Q: This site, on a helix-turn-helix domain-containing protein from Planctomycetota, sets an arginine and a glutamate beside serines and aromatic rings. How can an antibody Fv satisfy opposite charges, hydroxyls and a greasy surface at once?

The target: MNAWKRWLMQNNADNKLLLNVREAAGLLGISRSFLYELTAKPDFPVPPIQIGAKIMFNKRKWLKWIEMDCPKTREKFEQLQKVGK

The starting Fv: VH: EVQLQESGPSLVKPSQTLSLTCSVTGDSITEGFYSWIRKFPGNKLEYMGYIDSEGETDYHPSLKSRISITRDTSKNQYYLQLNSVTTEDTATYYCASLRNLVWGAGTTVTVSS VL: DIVLTQSPATLSVTPGDSVSLSCRASQSILGALHWYQQKSHESPRLLIKYAEKRESGIPSRFSGSGSGTDFTLSINSVETEDFGMYFCQQDYRDLKTFGGGTKLEIK

Co-folded model of the target and the binder:
């Protein structure tokens, strides 16, 4: 079982609904600073959620976005989800 | 505009602790990632670690046992402590914003008896 | 660690020449690469962020390109103020690493 699948099982079992920046970047294997750059784009597929001074991400959408091979735009991500229904 | 300025001693004796201060203007240190970077004689750059917007730190593995990065948000300053220094720690030390990609002027620290 | 290899180590040119500096990563870093200029006794100055985004105030003769493992900094018509050291830095992992530098010097 690879690290990605292990993380998935742990997080699903914990009923966690949001990811912080460290967790979201870790799932992509990238730096937090690079994650901030990527997610600052207005059309980034999984918009950040502002909670106080922190940004977080919807876990289900983040995992789905990765599962669909990280489409570059929100429009394409939404189109792929409709087709996958 | 973000500006960073290092301050501290220019000479430290072996086995002592190197302590540096970075004063930040033009941005709050709670709004980004702030780091320490050093340049050795011979122009090699080494990233030492950072403190993030929440005050959490991450350190270069080779330094993890003797480095500490802390902050004082009321002064908008962050600090480097490097314990048990040797002559191999002689370098120019920079503070830097990882989000704005802006560096301080640098301060040269010599470790010598 | 992600190793960045810069080449050439030294580049001797006459003002007015156009040059290219190479930075090659030991693994894909997508576009997470920055270019800095450093002159003697000065702090590094950001030129290009995220492979191709020229920083505000940087002359248009500087440009960056590449993604994945191979990156290039280009200087079109080198000016006397451009001589100095050039470093690349990856921002793909939290453990940042730097290239060994390219010295741009007058022929």
């Amino acid at each position: 079982m690879n690290a990605w699948k292990r993380w998935l099982m742990q997080n699903n079992a914990d009923n966690k609904l949001l990811l912080n920046v460290r967790e979201a970047a870790g799932l992509l294997g990238i730096s937090r600073s690079f994650l901030y750059e990527l997610t600052a784009k207005p059309d980034f597929p999984v918009p950040p959620i502002q909670i106080g001074a922190k940004i977080m991400f919807n876990k289900r959408k983040w995992l789905k976005w990765i599962e669909m091979d990280c489409p570059k735009t929100r429009e394409k991500f939404e189109q792929l989800q409709k087709v996958g229904k | 505009e973000v500006q960073l300025q290092e301050s501290g001693p220019s000479l430290v004796k072996p086995s002592q602790t190197l302590s540096l201060t970075c004063s930040v203007t033009g941005d709050s240190i709670t709004e980004g990632f702030y780091s320490w970077i050093r340049k050795f004689p011979g122009n090699k750059l080494e990233y030492m670690g950072y403190i993030d917007s929440e005050g959490e730190t991450d350190y270069h593995p080779s330094l993890k046992s003797r480095i500490s990065i802390t902050r004082d948000t009321s002064k908008n300053q962050y600090y480097l402590q490097l314990n048990s220094v040797t002559t191999e720690d002689t370098a120019t030390y920079y503070c830097a914003s990882l989000r704005n990609l802006v560096w301080g002027a640098g301060t040269t620290v010599t470790v010598s008896s | 660690d992600i190793v960045l290899t810069q080449s050439p180590a030294t580049l001797s040119v006459t003002p007015g020449d156009s040059v290219s500096l190479s930075c090659r990563a030991s693994q894909s870093i997508l576009g997470a690469l920055h270019w800095y200029q450093q002159k003697s006794h000065e702090s590094p100055r950001l030129l290009i962020k995220y492979a191709e985004k020229r920083e505000s105030g940087i002359p248009s003769r500087f440009s960056g390109s590449g993604s994945g493992t191979d990156f290039t900094l280009s200087i079109n018509s080198v000016e006397t103020e451009d001589f100095g050291m050039y470093f690349c830095q990856q921002d793909y992992r939290d453990l940042k690493t730097f290239g060994g530098g390219t010295k741009l010097e007058i022929k």

A: The structures here are computed, so every effect on binding is a prediction rather than a measurement. H: and L: mark the binder's heavy and light chains, each numbered sequentially; residues without a prefix are the target's. Initially, the heavy chain meets Arg32, Tyr36 and Lys54, while the light chain covers Gly29 through Phe34 and reaches Glu37. Each mutant is compared with the template, the best design so far.

Q: What do H:p.Phe33Leu, L:p.Leu30Tyr and L:p.Asp94Phe do together?

A: The modelled interface deteriorates. In the template, H:Phe33 rests against Arg32 and Tyr36, L:Leu30 touches Phe34, and L:Asp94 holds Arg32 by a salt bridge and a hydrogen bond to its backbone. The mutant cannot be placed reliably, but phenylalanine at L:94 could make neither polar bond, a plausible cost.

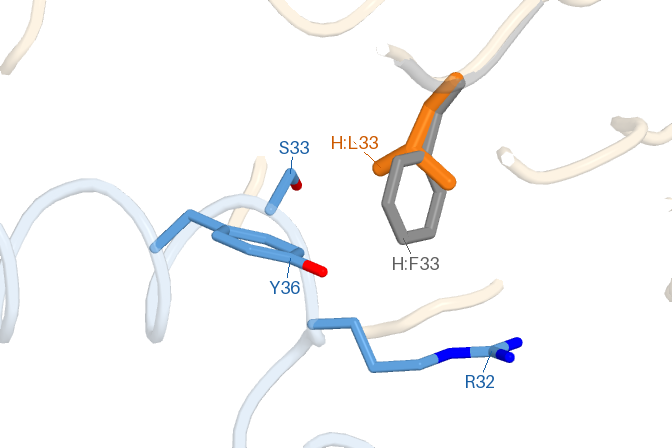
H:p.Phe33Leu beside Arg32, Ser33 and Tyr36, with the old side chain gray, the new one orange and target residues blue. Each close-up shows one of several predicted models, with close polar atoms joined by dashes; the text goes by what most predictions agree on, which may be fewer bonds.

Q: What about H:p.Phe33Asp with H:p.Leu98Val?

A: This mutant is expected to be a stronger binder and becomes the template. In CDR-H1, H:Asp33 trades ring packing for a salt bridge to Arg32, while H:98 has no steady target contact before or after. Elsewhere, L:Asp91 gains a hydrogen bond to Ser31, and H:Glu54 stops packing against Lys54. Charge pairing may explain the gain, though neither mutation is tested alone.

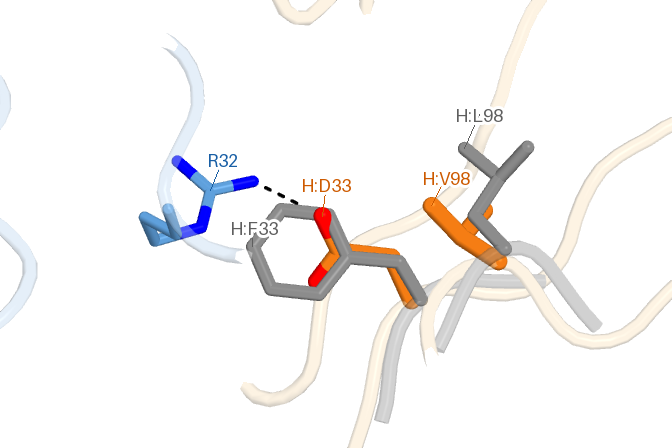
H:p.Phe33Asp and H:p.Leu98Val, shown with Arg32.

Q: And L:p.Lys53His with L:p.Asp91Asn?

A: A weaker binder is expected. The template's L:Lys53 pairs with Glu37, and L:Asp91 hydrogen-bonds to Ser31 and Ser33. The new contacts are uncertain, but a mostly neutral histidine and an uncharged amide may be poorer partners for that acid and those hydroxyls.

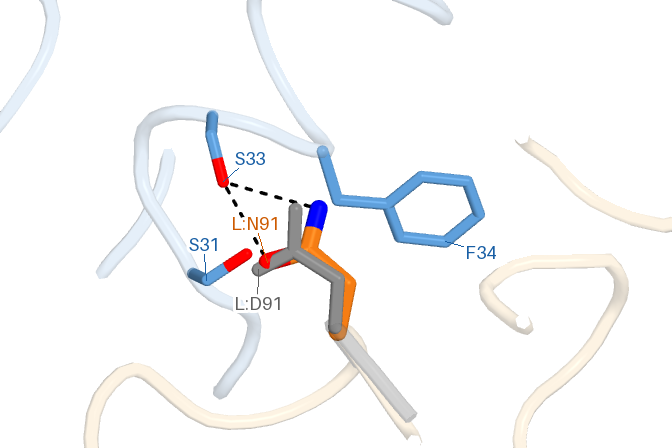
L:p.Asp91Asn with Ser31, Ser33 and Phe34.

Q: How do L:p.Leu30Phe and L:p.Tyr50Asn fare?

A: The modelled interface deteriorates sharply, and no dependable pose emerges. Both original residues lie against Phe34; L:Tyr50, in CDR-L2, also contacts Glu37 and bonds to the Ser33 backbone. Asparagine is probably too short to span these partners, and phenylalanine may fit poorly in leucine's place.

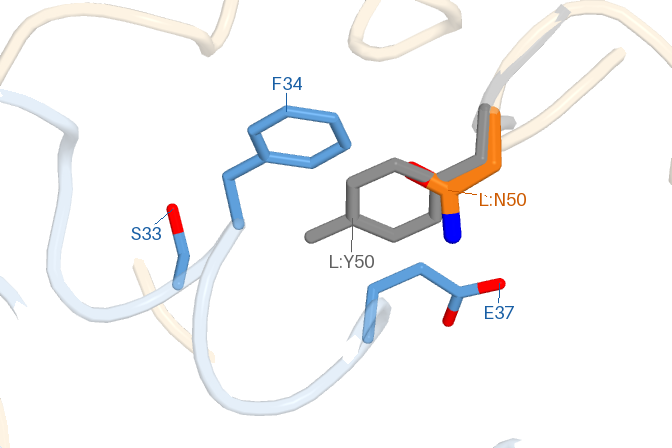
L:p.Tyr50Asn with Ser33, Phe34 and Glu37.

Q: What follows from L:p.Ile29Val and L:p.Asp94His?

A: The mutant is expected to be a much weaker binder, with an unresolved position on the target. L:Ile29 has no lasting target contact, so suspicion falls on removing the CDR-L3 carboxylate that grips Arg32, although an indirect effect of valine remains possible.

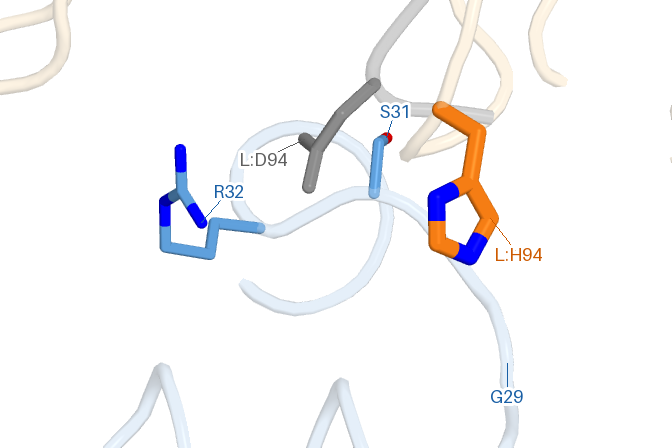
L:p.Asp94His with Gly29, Ser31 and Arg32.

Q: Suppose the mutations are H:p.Tyr50Ile and L:p.Tyr92Arg?

A: The modelled interface deteriorates greatly. H:Tyr50 only grazes Arg32 in this template, whereas L:Tyr92 covers Ile30 and Phe34 and shares a backbone hydrogen bond with Ser31. The mutant's geometry is unreliable, but a charged arginine seems ill suited to that hydrophobic patch.

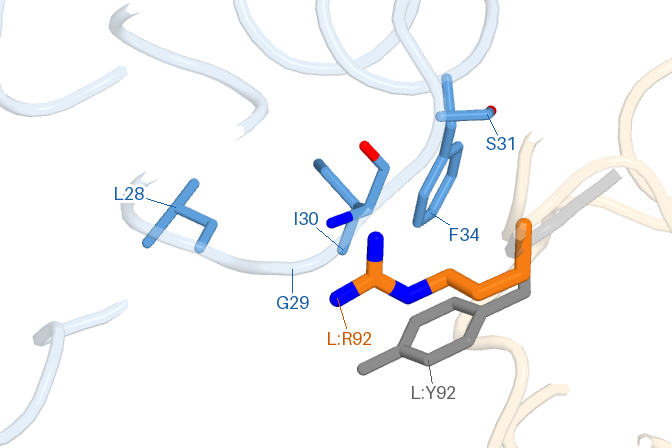
L:p.Tyr92Arg with Ile30, Ser31, Phe34 and their neighbours.

Q: What happens with L:p.Asp91Thr and L:p.Lys96Leu?

A: A far weaker binder is predicted, without a trustworthy pose. L:Asp91 bonds to Ser31 and Ser33, which L:Lys96 just brushes. Removing both charges may disrupt the polar surroundings of these serines.

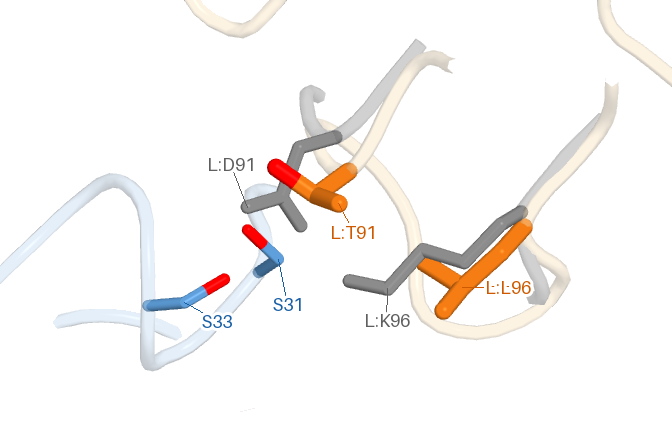
L:p.Asp91Thr and L:p.Lys96Leu beside Ser31 and Ser33.

Q: How about H:p.Asp52Ser, L:p.Tyr50Arg and L:p.Tyr92Phe?

A: Together they make the modelled interface deteriorate severely, leaving the new contacts unknown. H:Asp52 only skims Arg32, and phenylalanine preserves the ring at L:92. Losing the L:Tyr50 ring from Phe34 and Glu37 looks the likeliest cause, but the three effects cannot be separated.

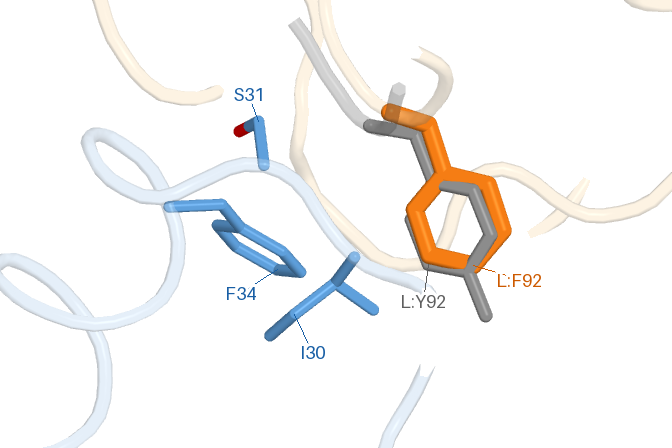
L:p.Tyr92Phe with Ile30, Ser31 and Phe34.

Q: And H:p.Tyr50Trp, L:p.Tyr50His and L:p.Asp91Leu?

A: This is expected to be a much weaker binder, and it finds no convincing placement. Leucine's side chain cannot reproduce the bonds from L:Asp91 to the serines, histidine may not reach the Ser33 backbone as L:Tyr50 does, and tryptophan adds bulk near Arg32. Any of these could contribute.

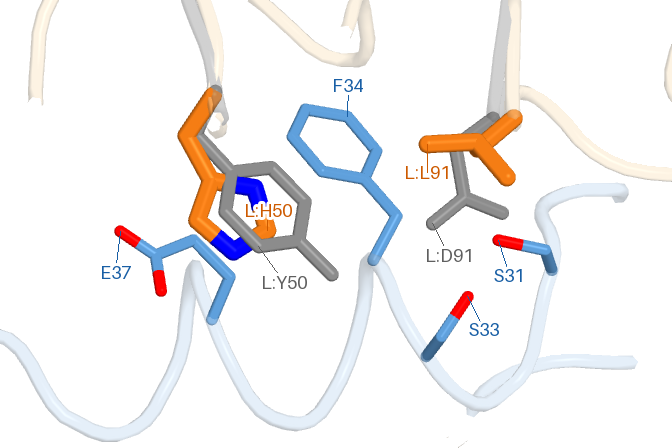
L:p.Asp91Leu and L:p.Tyr50His with Ser31, Ser33, Phe34 and Glu37.

Q: What comes of L:p.Arg93Lys with L:p.Asp94Glu?

A: The modelled interface improves, and both mutations enter the template. L:Lys93 keeps the hydrogen bond to the Gly29 backbone. L:Glu94 still leans on Ser31 and engages both the backbone and the charge of Arg32. Elsewhere, H:Arg99 loses its packing against Tyr36 and L:Asp91 loses one bond to Ser31, so the contacts do not explain the gain.

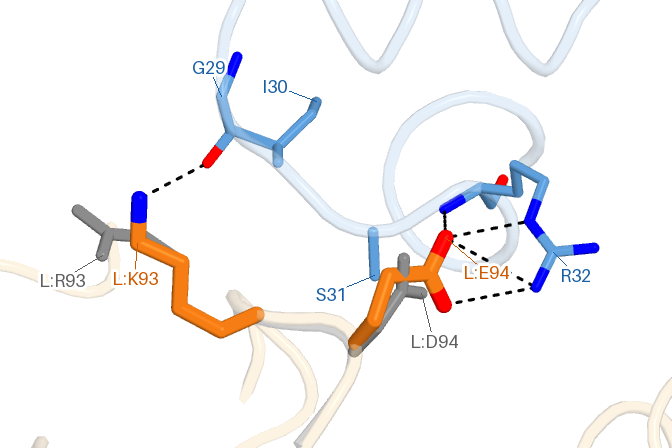
L:p.Asp94Glu and L:p.Arg93Lys alongside Gly29 through Arg32.

Q: What do L:p.Gly31Asp and L:p.Tyr92Trp change?

A: The expectation is a weaker binder. L:Trp92 retains tyrosine's contacts, and L:Asp31 adds only a faint touch of Lys41 to glycine's marginal contact with Phe34. Nothing there clearly accounts for the decline.

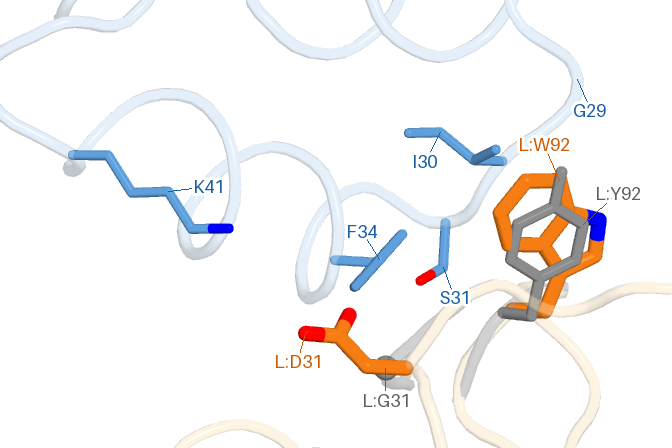
L:p.Tyr92Trp and L:p.Gly31Asp with Ile30, Ser31, Phe34 and Lys41.

Q: How does the mutant with H:p.Asp33Ile, H:p.Ser53Asp and L:p.Tyr92Phe compare?

A: Its modelled interface improves, so all three are carried forward. H:Ile33 packs against Arg32 instead of forming a salt bridge, while H:Asp53 supplies one where serine had no steady contact. Its CDR-H2 neighbours join in: H:Asp52 packs and pairs with Arg32, and H:Glu54 pairs with Arg22. L:Phe92 keeps tyrosine's contacts, suggesting that the hydroxyl is dispensable. The gain plausibly comes from an acidic loop engaging both arginines.

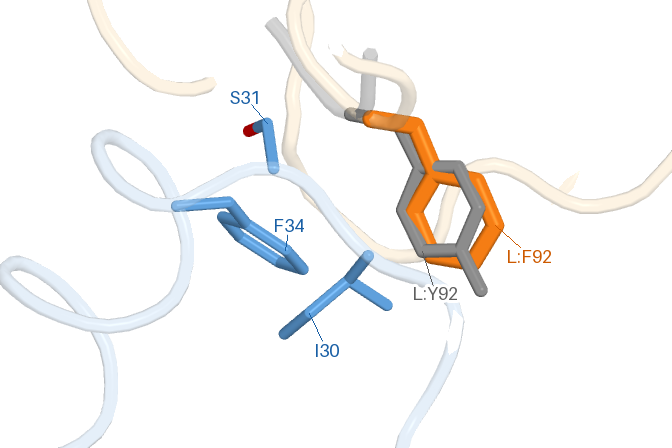
L:p.Tyr92Phe beside Ile30, Ser31 and Phe34.

Q: What about H:p.Tyr50Trp, H:p.Glu56Asp and L:p.Gly31Arg?

A: The modelled interface deteriorates, even though three marginal contacts become closer. H:Trp50 lies against Arg32, H:Asp56 pairs with Arg22, and L:Arg31 contacts Phe34 and forms a salt bridge with Glu37. That arginine also approaches the like-charged Lys41, a possible penalty. Since both an acid and a base at L:31 appear in losing mutants, the position may simply suit glycine.

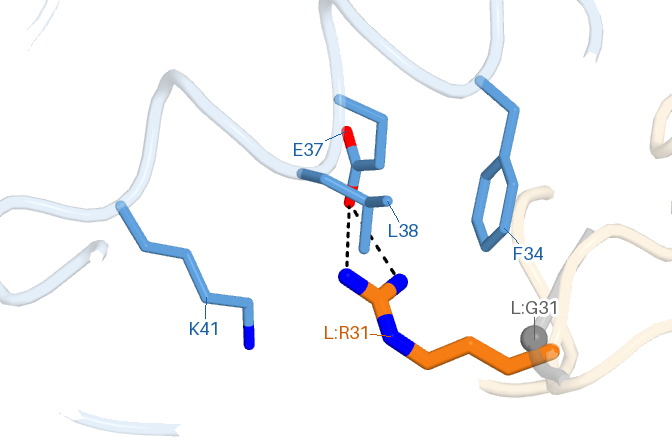
L:p.Gly31Arg with Phe34, Glu37, Leu38 and Lys41.

Q: And H:p.Tyr34Trp with H:p.Arg99Lys?

A: Predicted binding is essentially unchanged, and the template stays. Neither ring at H:34 steadily meets the target. H:Arg99 is back against Tyr36 in this template, and lysine gives up that contact, which suggests it matters little.

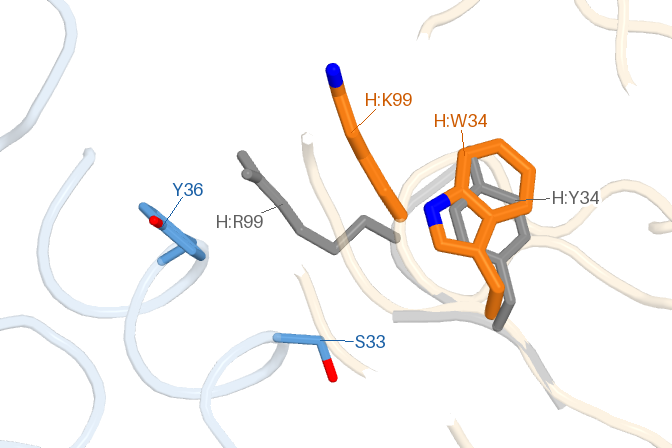
H:p.Arg99Lys and H:p.Tyr34Trp with Ser33 and Tyr36.

Q: What is the effect of H:p.Ile33Asn and L:p.Phe92Ser?

A: A far weaker binder is expected, with no reliable bound arrangement. Small polar side chains replace the isoleucine against Arg32 and the ring over Ile30 and Phe34, probably sacrificing packing on both chains.

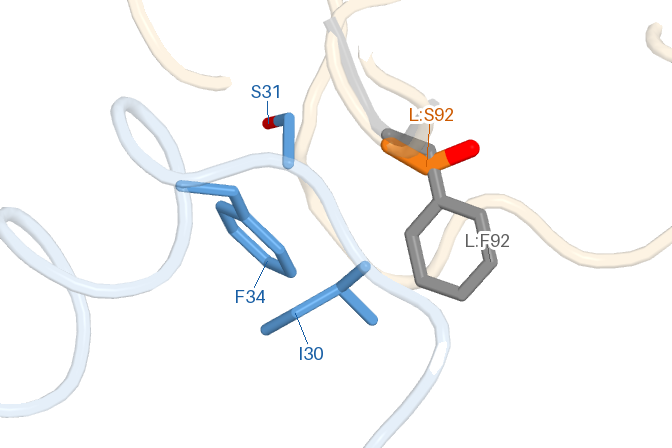
L:p.Phe92Ser with Ile30, Ser31 and Phe34.

Q: Which design comes out best overall?

A: It carries H:p.Phe33Ile, H:p.Ser53Asp, H:p.Leu98Val, L:p.Tyr92Phe, L:p.Arg93Lys and L:p.Asp94Glu. Its interface is modelled with confidence, and it is expected to be a much stronger binder than the starting Fv.

Its sequence: VH: EVQLQESGPSLVKPSQTLSLTCSVTGDSITEGIYSWIRKFPGNKLEYMGYIDDEGETDYHPSLKSRISITRDTSKNQYYLQLNSVTTEDTATYYCASVRNLVWGAGTTVTVSS VL: DIVLTQSPATLSVTPGDSVSLSCRASQSILGALHWYQQKSHESPRLLIKYAEKRESGIPSRFSGSGSGTDFTLSINSVETEDFGMYFCQQDFKELKTFGGGTKLEIK

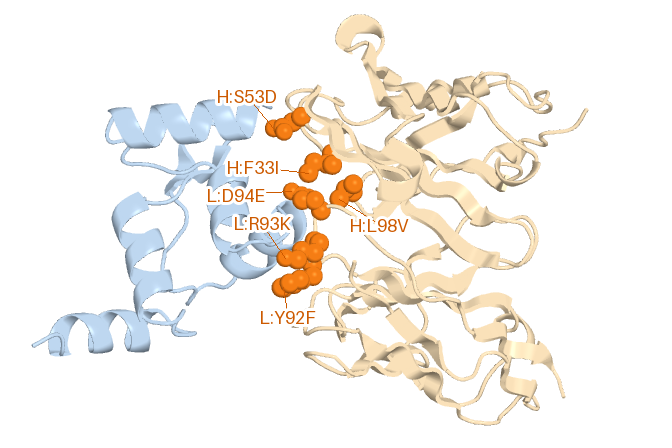
The whole final complex, with the target pale blue, the binder pale orange and side chains that differ from the start as orange spheres.

Q: So what does this target want from a binder?

A: The predictions favor acids around its arginines: H:Asp52, H:Asp53 and L:Glu94 at Arg32, with H:Ile33 packed alongside, and H:Asp52 and H:Glu54 at Arg22. They favor hydrophobic cover for Phe34, from rings at L:50 and L:92 supported by L:Leu30 and L:Ala32. Polar partners complete the site: L:Asp91 for the serines, L:Lys53 for Glu37 and L:Lys93 for the Gly29 backbone.

Because the mutations come in groups, individual lessons remain inferences. Still, the predictions argue against removing the acid at L:91 or L:94, replacing L:Tyr50, putting a small polar or charged residue at L:92, or adding a charged side chain at L:31.